# Editing a minibinder against SAR1A

The target is the GTP-binding protein SAR1A from flowering plants (Mesangiospermae).

Target sequence: MFTNTTCERFYYLVDAVVYLVDAADKERFAESKKELDGLLSDDSLANVPFLVLGNKIDIPIAASEEELRYYLGLSNFTTGKGNVNLSDSNVRPLEVFMCSIVRKMGYGEGFKWMSQYIK

Starting binder: QIIKVKAKSGKRVYLELPGGSKVVIKQYRNFSIILVKNFRPIIIAEIDDDDEDDYEYYFFFPKFR

Modelled complex:
Amino acid sequence: MFTNTTCERFYYLVDAVVYLVDAADKERFAESKKELDGLLSDDSLANVPFLVLGNKIDIPIAASEEELRYYLGLSNFTTGKGNVNLSDSNVRPLEVFMCSIVRKMGYGEGFKWMSQYIK
Amino acid sequence: QIIKVKAKSGKRVYLELPGGSKVVIKQYRNFSIILVKNFRPIIIAEIDDDDEDDYEYYFFFPKFR
Repeated sequence: MFTNTTCERFYYLVDAVVYLVDAADKERFAESKKELDGLLSDDSLANVPFLVLGNKIDIPIAASEEELRYYLGLSNFTTGKGNVNLSDSNVRPLEVFMCSIVRKMGYGEGFKWMSQYIK
Repeated sequence: QIIKVKAKSGKRVYLELPGGSKVVIKQYRNFSIILVKNFRPIIIAEIDDDDEDDYEYYFFFPKFR
């Protein structure tokens, strides 16, 4: 059995990207930014909503949302957490939500936000 | 419903979930890239990272309308 489906084909058919970052590991933010920038510059993902999750906010030294936005180069890049009408703008929805997966907090709001942009 | 998935750093995991969603997880040491096709509200599972190169994911499929 042969199909035309590959990882690259799955990649450009994607409805959503979730980018999960360990907010308590600040030493690796430059690496995280490099990979995120690669995704943001990929034409296959140009119209795909991005949800950035800063995880591990249960750890006291974890970066704040503002710090994570700064280190990832997103301070002026996000589209807003409210209901924003983007039909006329060609602007990809992208937002940062802080969460703690171990405390089961924060990510539900991010997924709810992103779901409004899923066709 | 909970589906436990383990992803090693530098590896990709390919999943087809109940409900028809298809997910690719590319795991790195301190971040994950999760690509979703036919998105349903998927709650990203707990990360068990006592092993720096291994992450475990639990996917929750709450019913949505």

All structures and binding effects described here are predicted by computation, and none is measured.

## Design 1: F31R

Q: True or false: F31R would cost the binder some predicted binding.

A: False; it gains. The starting binder has no reliable placement on the target. Now Arg31, on binder strand 4, rests against target Val21, Ser32 and Glu35 and forms a salt bridge with Glu35. That charge pairing, impossible for phenylalanine, may help locate the strand. This becomes the working design.

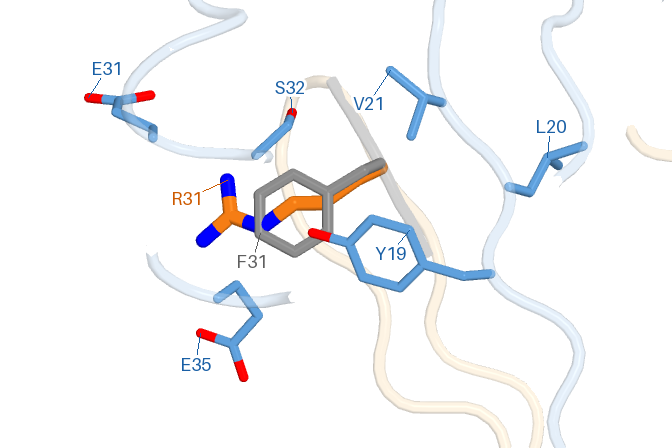
F31R near target Val21, Ser32 and Glu35, with the old side chain gray, the new one orange and target residues blue. Throughout, dashed lines are the polar contacts of just the one model drawn; the description keeps to bonds found in a majority of the models.

## Design 2: F39V

Q: Briefly: F39V and predicted binding?

A: It impairs it severely, leaving no dependable pose. In a binder loop, Phe39 lies against target Ala16, Phe111, Met114, Ser115 and Ile118. Valine is probably too short to cover this largely hydrophobic patch. Phe39 stays.

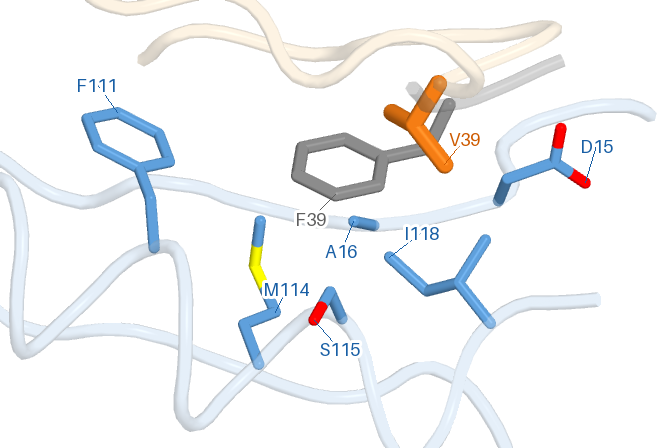
F39V near target Ala16, Phe111, Met114 and Ile118.

## Design 3: K26E and V36K

Q: What would you expect from K26E with V36K?

A: Expect much weaker binding, with no settled pose. Binder Lys26 normally hydrogen-bonds to target Tyr11, while Val36 pairs its backbone with target Asp15 and Ala16. Reversing one charge or adding another within the strand pairing could be responsible. Neither edit is kept.

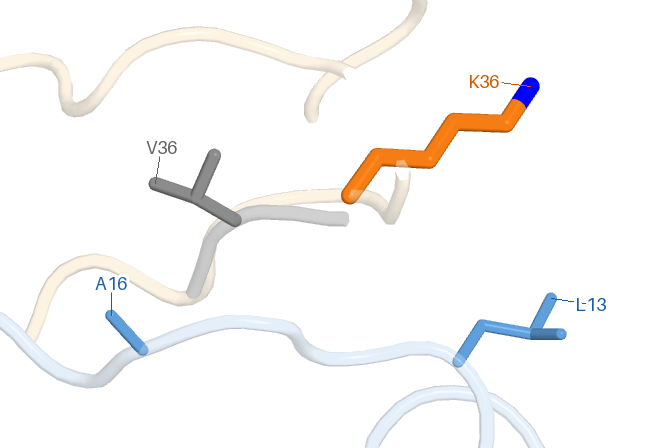
V36K near target Leu13 and Ala16.

## Design 4: R29Y, N30H and K37H

Q: After R29Y, N30H and K37H, does predicted binding go down?

A: Yes, steeply, and the placement becomes uncertain. In the working design, binder Arg29 sits by the like-charged target Arg28, and Lys37 touches target Leu13. Binder Asn30 hydrogen-bonds to target Ser32 and the backbones of Asp22 and Arg28. Histidine may fit that network poorly, though its effect is not isolated. All three edits are dropped.

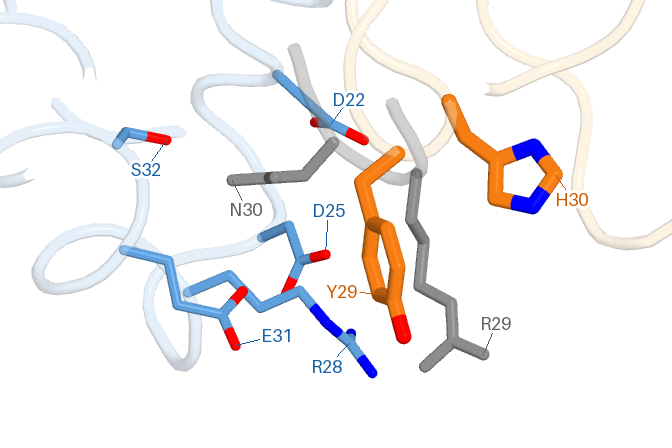
N30H and R29Y, laid onto the earlier pose, near target Asp22, Arg28 and Ser32.

## Design 5: K22R, V24P and F39R

Q: Say what K22R, V24P and F39R do to the modelled interaction.

A: They loosen it greatly, and no clear pose remains. Binder Lys22 and Val24, on strand 3, normally touch target Phe10. Proline may disrupt that strand, and arginine brings charge to the hydrophobic patch that Phe39 covers. The working design stands.

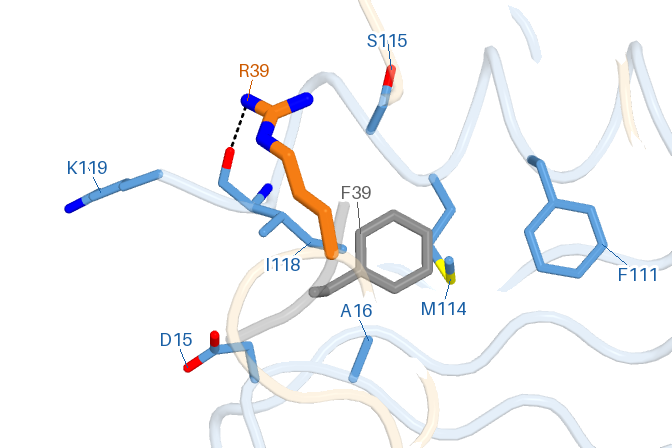
F39R near target Phe111, Met114 and Ile118.

## Design 6: I33K and F39L

Q: True or false: I33K with F39L would cost predicted binding.

A: True; much is lost, along with any reliable pose. Binder Ile33 normally meets target Tyr19, Glu35 and Leu39. Lysine may suit the two hydrophobic neighbours poorly, and leucine at binder position 39 lacks phenylalanine's broad ring. Both edits are discarded.

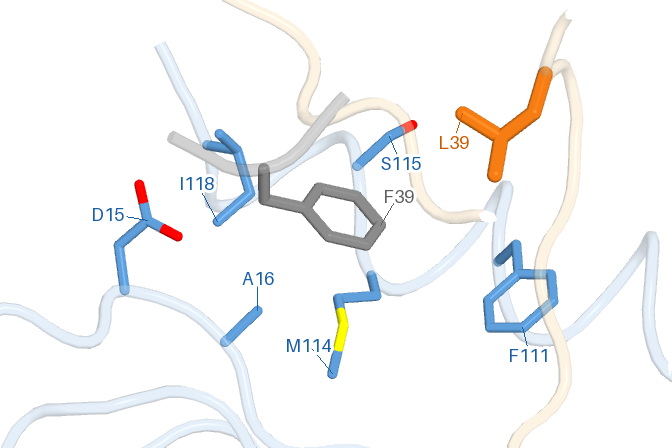
F39L, laid onto the earlier pose, near target Ala16, Phe111 and Met114.

## Design 7: S32A and F39Y

Q: Briefly: S32A plus F39Y, and predicted binding?

A: They improve it greatly. Binder Ala32 keeps the backbone pairing with target Leu20. Tyr39 retains an aromatic ring against target Met114 and Ile118, leaves Ala16 and Phe111, and adds a hydrogen bond to Ser115. Binder Lys37 and Glu46 also gain hydrogen bonds, to target Tyr12's backbone and Asn55 respectively. Neither edit can be credited alone, and both enter the working design.

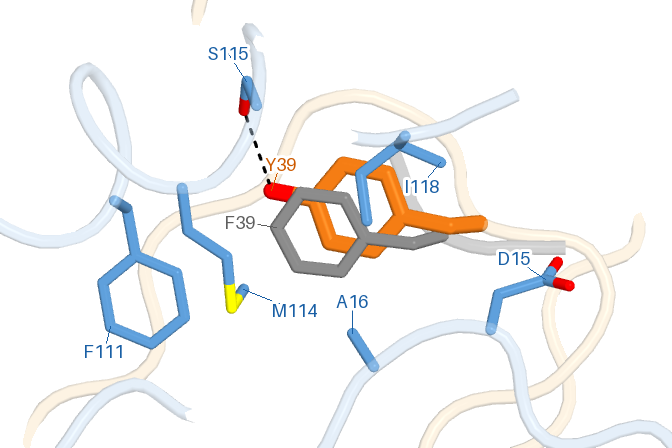
F39Y near target Asp15, Met114, Ser115 and Ile118.

## Design 8: R29K

Q: What would you expect from R29K?

A: Expect roughly unchanged binding. Either residue in this binder loop puts a positive charge against target Arg28, so the chemistry is similar. Binder Arg31 loses its salt bridge, while Lys26 gains contact with target Cys7. Arg29 stays.

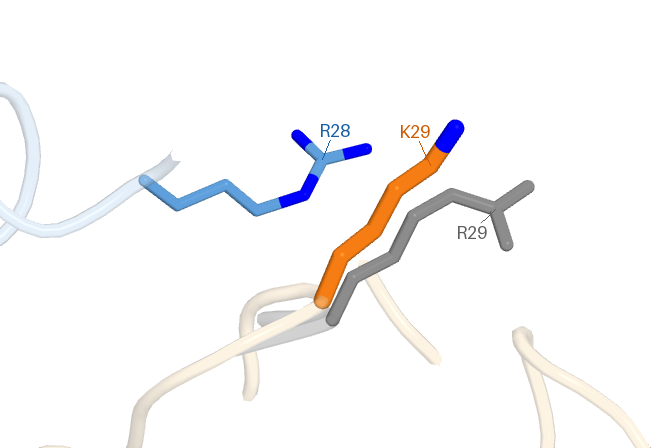
R29K beside target Arg28.

## Design 9: Y14H, K37M and Y39P

Q: Does predicted binding fall after Y14H, K37M and Y39P?

A: Yes, sharply. Binder His14 and Met37 both gain contact with target Phe10, but Met37 loses the hydrogen bond to target Tyr12's backbone. Pro39 gives up target Met114 and Ser115 and the backbone bond to Asp15. Proline has neither an aromatic ring nor a backbone NH, which plausibly contributes. None is kept.

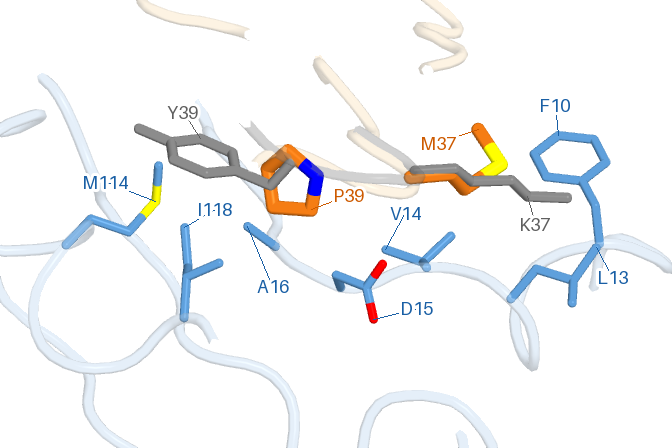
Y39P and K37M near target Phe10, Leu13, Asp15 and Ile118.

## Design 10: I34L and N38R

Q: Say what I34L and N38R do to the predicted interaction.

A: They weaken it drastically, leaving the pose unresolved. Binder Ile34 normally touches target Val18 and pairs backbones with it, and Asn38's backbone bonds to target Asp15. Leucine favors strands less than isoleucine, and arginine may alter the loop, but the cause is uncertain. The working design stands.

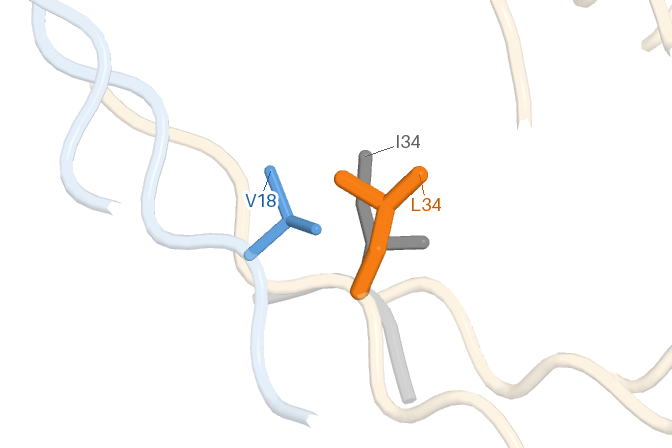
I34L beside target Val18.

## Design 11: I43N and Y57F

Q: True or false: I43N with Y57F would reduce predicted binding.

A: True, by a lot. On binder strand 5, Ile43 covers target Tyr107, Gly108 and Phe111, whereas polar Asn43 reaches only Tyr107. Binder Phe57 also loses the tyrosine's contact with target Leu20. Reduced hydrophobic burial is a likely reason, and both edits are dropped.

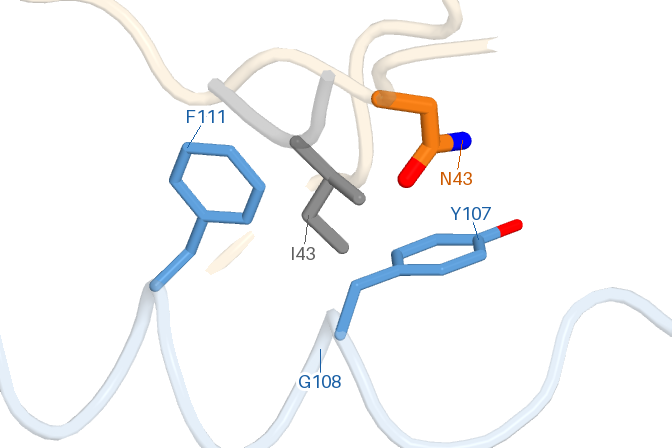
I43N near target Tyr107, Gly108 and Phe111.

## Design 12: L35Y, Y39F and I44V

Q: Briefly: L35Y, Y39F and I44V, and predicted binding?

A: They impair it badly. Binder Tyr35 keeps leucine's contacts with target Phe10, Tyr11 and Val17 and adds Val14. Phe39 regains target Phe111 but loses the hydrogen bonds to Asp15 and Ser115. Binder Val44 only grazes Phe111, which isoleucine meets firmly. Extra bulk at 35 or shorter reach at 44 may also matter. None is kept.

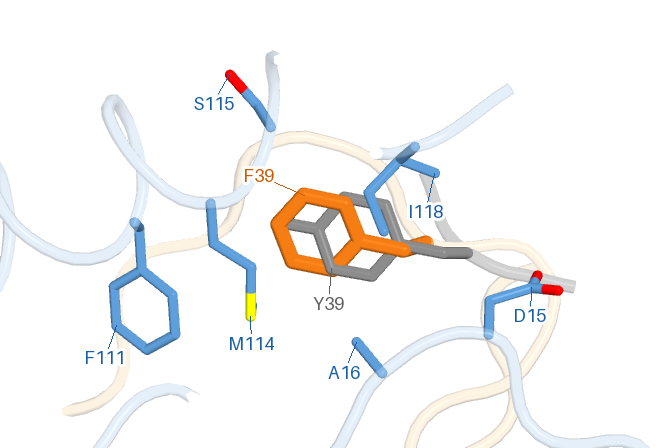
Y39F near target Asp15, Phe111, Ser115 and Ile118.

## Design 13: L35E, I43V and A45S

Q: What would you expect from L35E, I43V and A45S?

A: Expect far weaker binding and no trustworthy pose. Glutamate puts charge where binder Leu35 nestles among target Phe10, Tyr11 and Val17. The other edits shrink or add polarity to binder residues facing target Tyr107. Any could weaken the hydrophobic fit, and all are dropped.

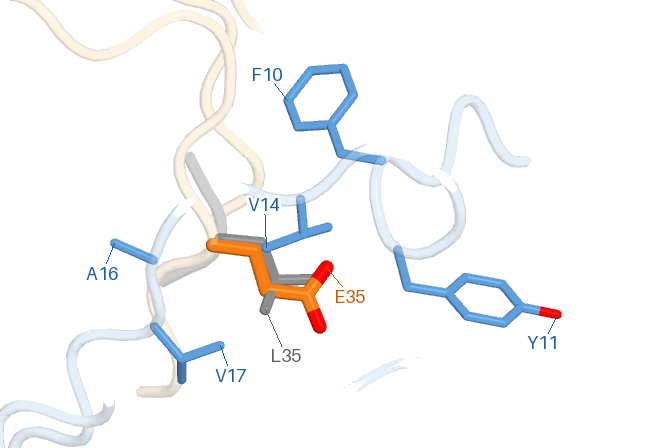
L35E near target Phe10, Tyr11 and Val17.

## Design 14: Y57E

Q: After Y57E, does modelled binding go down?

A: Yes, heavily, with no convincing placement. Tyr57, on binder strand 6, normally leans on target Leu20. Glutamate replaces the ring with a charge, which probably suits that neighbour poorly and might also unsettle the binder's fold. Tyr57 stays.

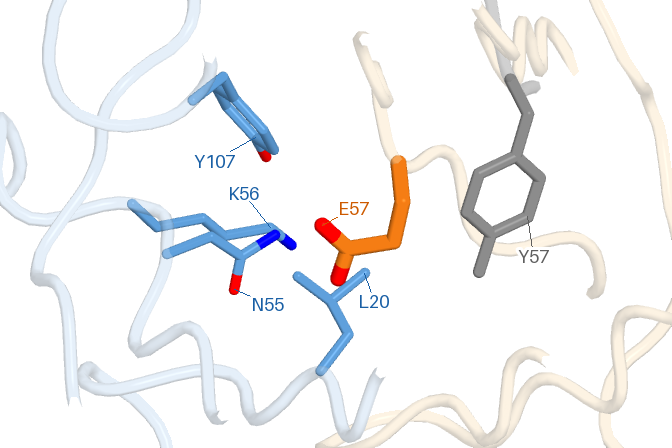
Y57E, laid onto the earlier pose, near target Leu20, Asn55 and Tyr107.

## Design 15: K37Q, Y39F and E46V

Q: Say what K37Q, Y39F and E46V do to the predicted interaction.

A: They tighten it. Binder Gln37 touches target Phe10 and bonds to its backbone in place of Tyr12's. Phe39 keeps the backbone bond to target Asp15 and meets Ala16, Met114 and Ile118. Val46 gives up hydrogen bonds to target Asn55 and Tyr107 but stays against Leu20, a natural partner for a nonpolar side chain. Y39F also appears in design 12, so its context seems to matter. All three edits enter the working design.

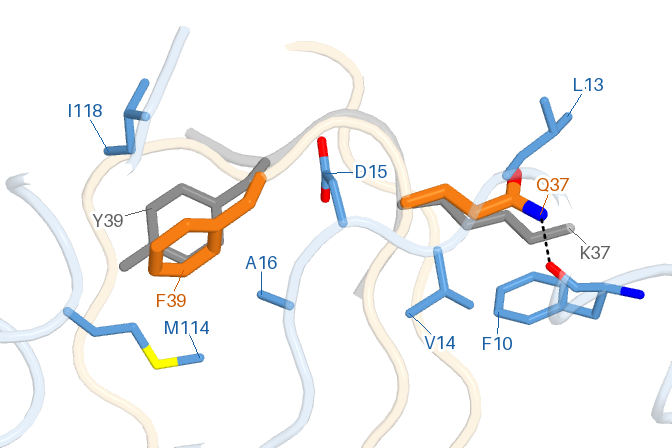
Y39F and K37Q near target Phe10, Leu13, Met114 and Ile118.

## Design 16: P41Q and A45S

Q: True or false: P41Q with A45S would cost predicted binding.

A: True; the loss is large. Binder Gln41 loses proline's contact with target Ile118, and Ser45 only skims target Tyr107, where alanine sits snugly. Binder Ile43 also loses its contacts, suggesting that the more polar segment lifts away. Neither edit is kept.

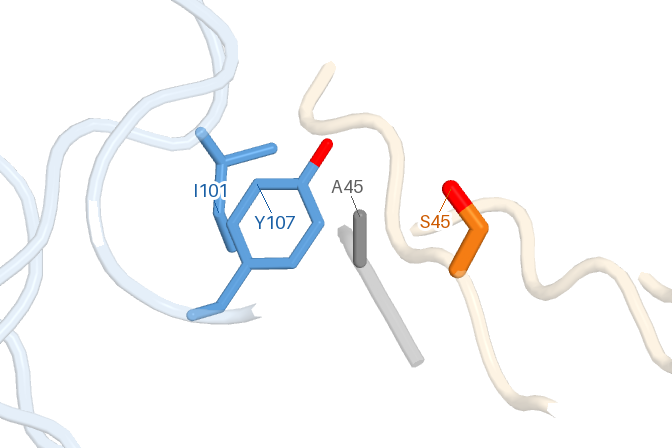
A45S near target Ile101 and Tyr107.

## Design 17: V24A, Y28M and I43R

Q: Briefly: V24A, Y28M and I43R, and predicted binding?

A: They impair it greatly. Binder Ala24 still touches target Phe10, and Met28, like the tyrosine, only brushes target Glu35. Arg43 holds none of isoleucine's contacts with target Tyr107, Gly108 and Phe111, making its charge the likeliest problem. The working design stands.

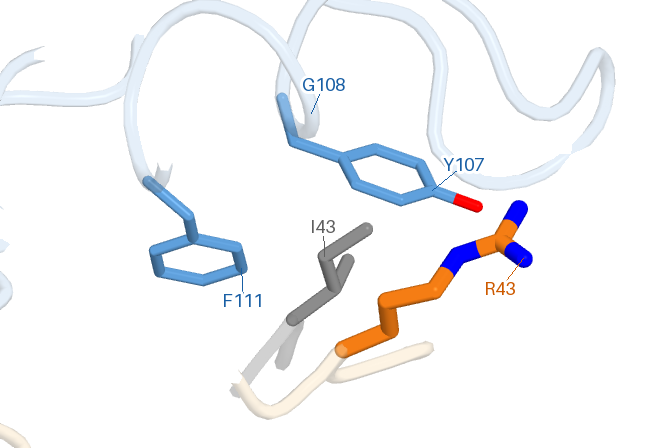
I43R near target Tyr107, Gly108 and Phe111.

## Design 18: I43P

Q: What would you expect from I43P?

A: Expect much weaker binding. Of isoleucine's three target partners, Pro43 keeps only a faint contact with Phe111. Binder Pro41, Ala45 and Val46 lose contacts too, so proline probably distorts strand 5 as well as covering less surface. Ile43 stays.

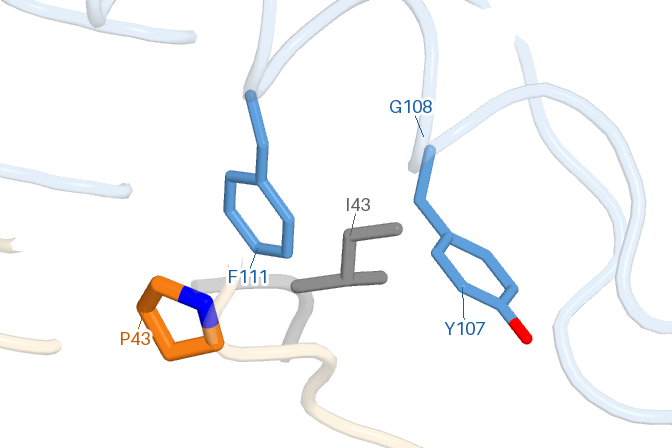
I43P near target Tyr107, Gly108 and Phe111.

## Design 19: K22E and F64P

Q: Does predicted binding drop after K22E and F64P?

A: Yes, considerably. Binder Glu22 touches target Phe10 as lysine does. Near the binder's end, Pro64 loses phenylalanine's contacts with target Phe111, Lys112 and Ser115. The missing ring is a plausible cause, though the charge reversal could contribute. Both edits are dropped.

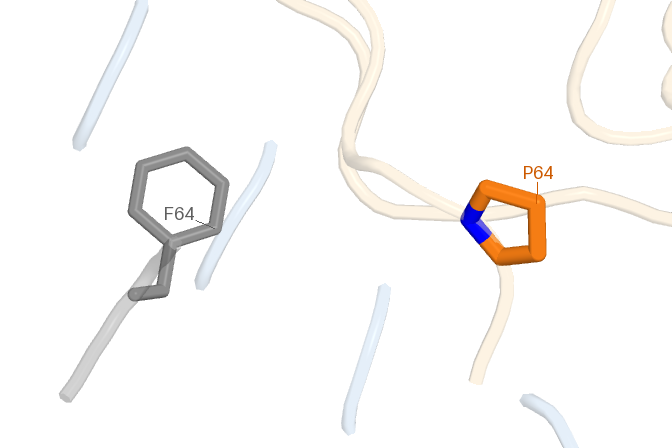
F64P, with the old binder laid onto the new pose and no target residue close enough to draw.

## The final design

Design 15 is the best overall, with a confidently modelled interface and far better predicted binding than the start. It carries F31R, S32A, K37Q and E46V, with position 39 back at phenylalanine.

Final binder: QIIKVKAKSGKRVYLELPGGSKVVIKQYRNRAIILVQNFRPIIIAVIDDDDEDDYEYYFFFPKFR

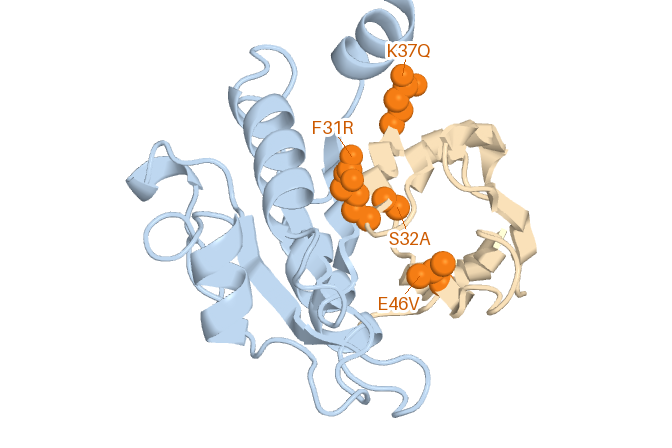
The final complex, with the target pale blue, the binder pale orange and side chains that differ from the start as orange spheres.

## What this target wants from a binder

The predictions favor a binder whose positions 30 to 39 make backbone hydrogen bonds along target Asp15 to Asp22. Hydrophobic binder residues Ile33, Ile34 and Leu35 line this pairing. At one end, binder Asn30 supplies hydrogen bonds and Arg31 a positive charge for target Glu35. Toward the other, binder Gln37 bonds to target Phe10's backbone.

They also favor nonpolar cover for the target's Tyr107 to Ile118 surface: an aromatic ring at binder position 39 and isoleucine at 43, supported by Pro41, Ile44, Ala45 and Phe64. Binder Val46 meets target Leu20, and Tyr57 appears worth keeping despite losing its own contact there.

The predictions disfavor a small side chain at 39, proline at 43 and glutamate at 57. Edits tried only in combination add a more tentative warning against charge, polarity or proline at the other hydrophobic contacts.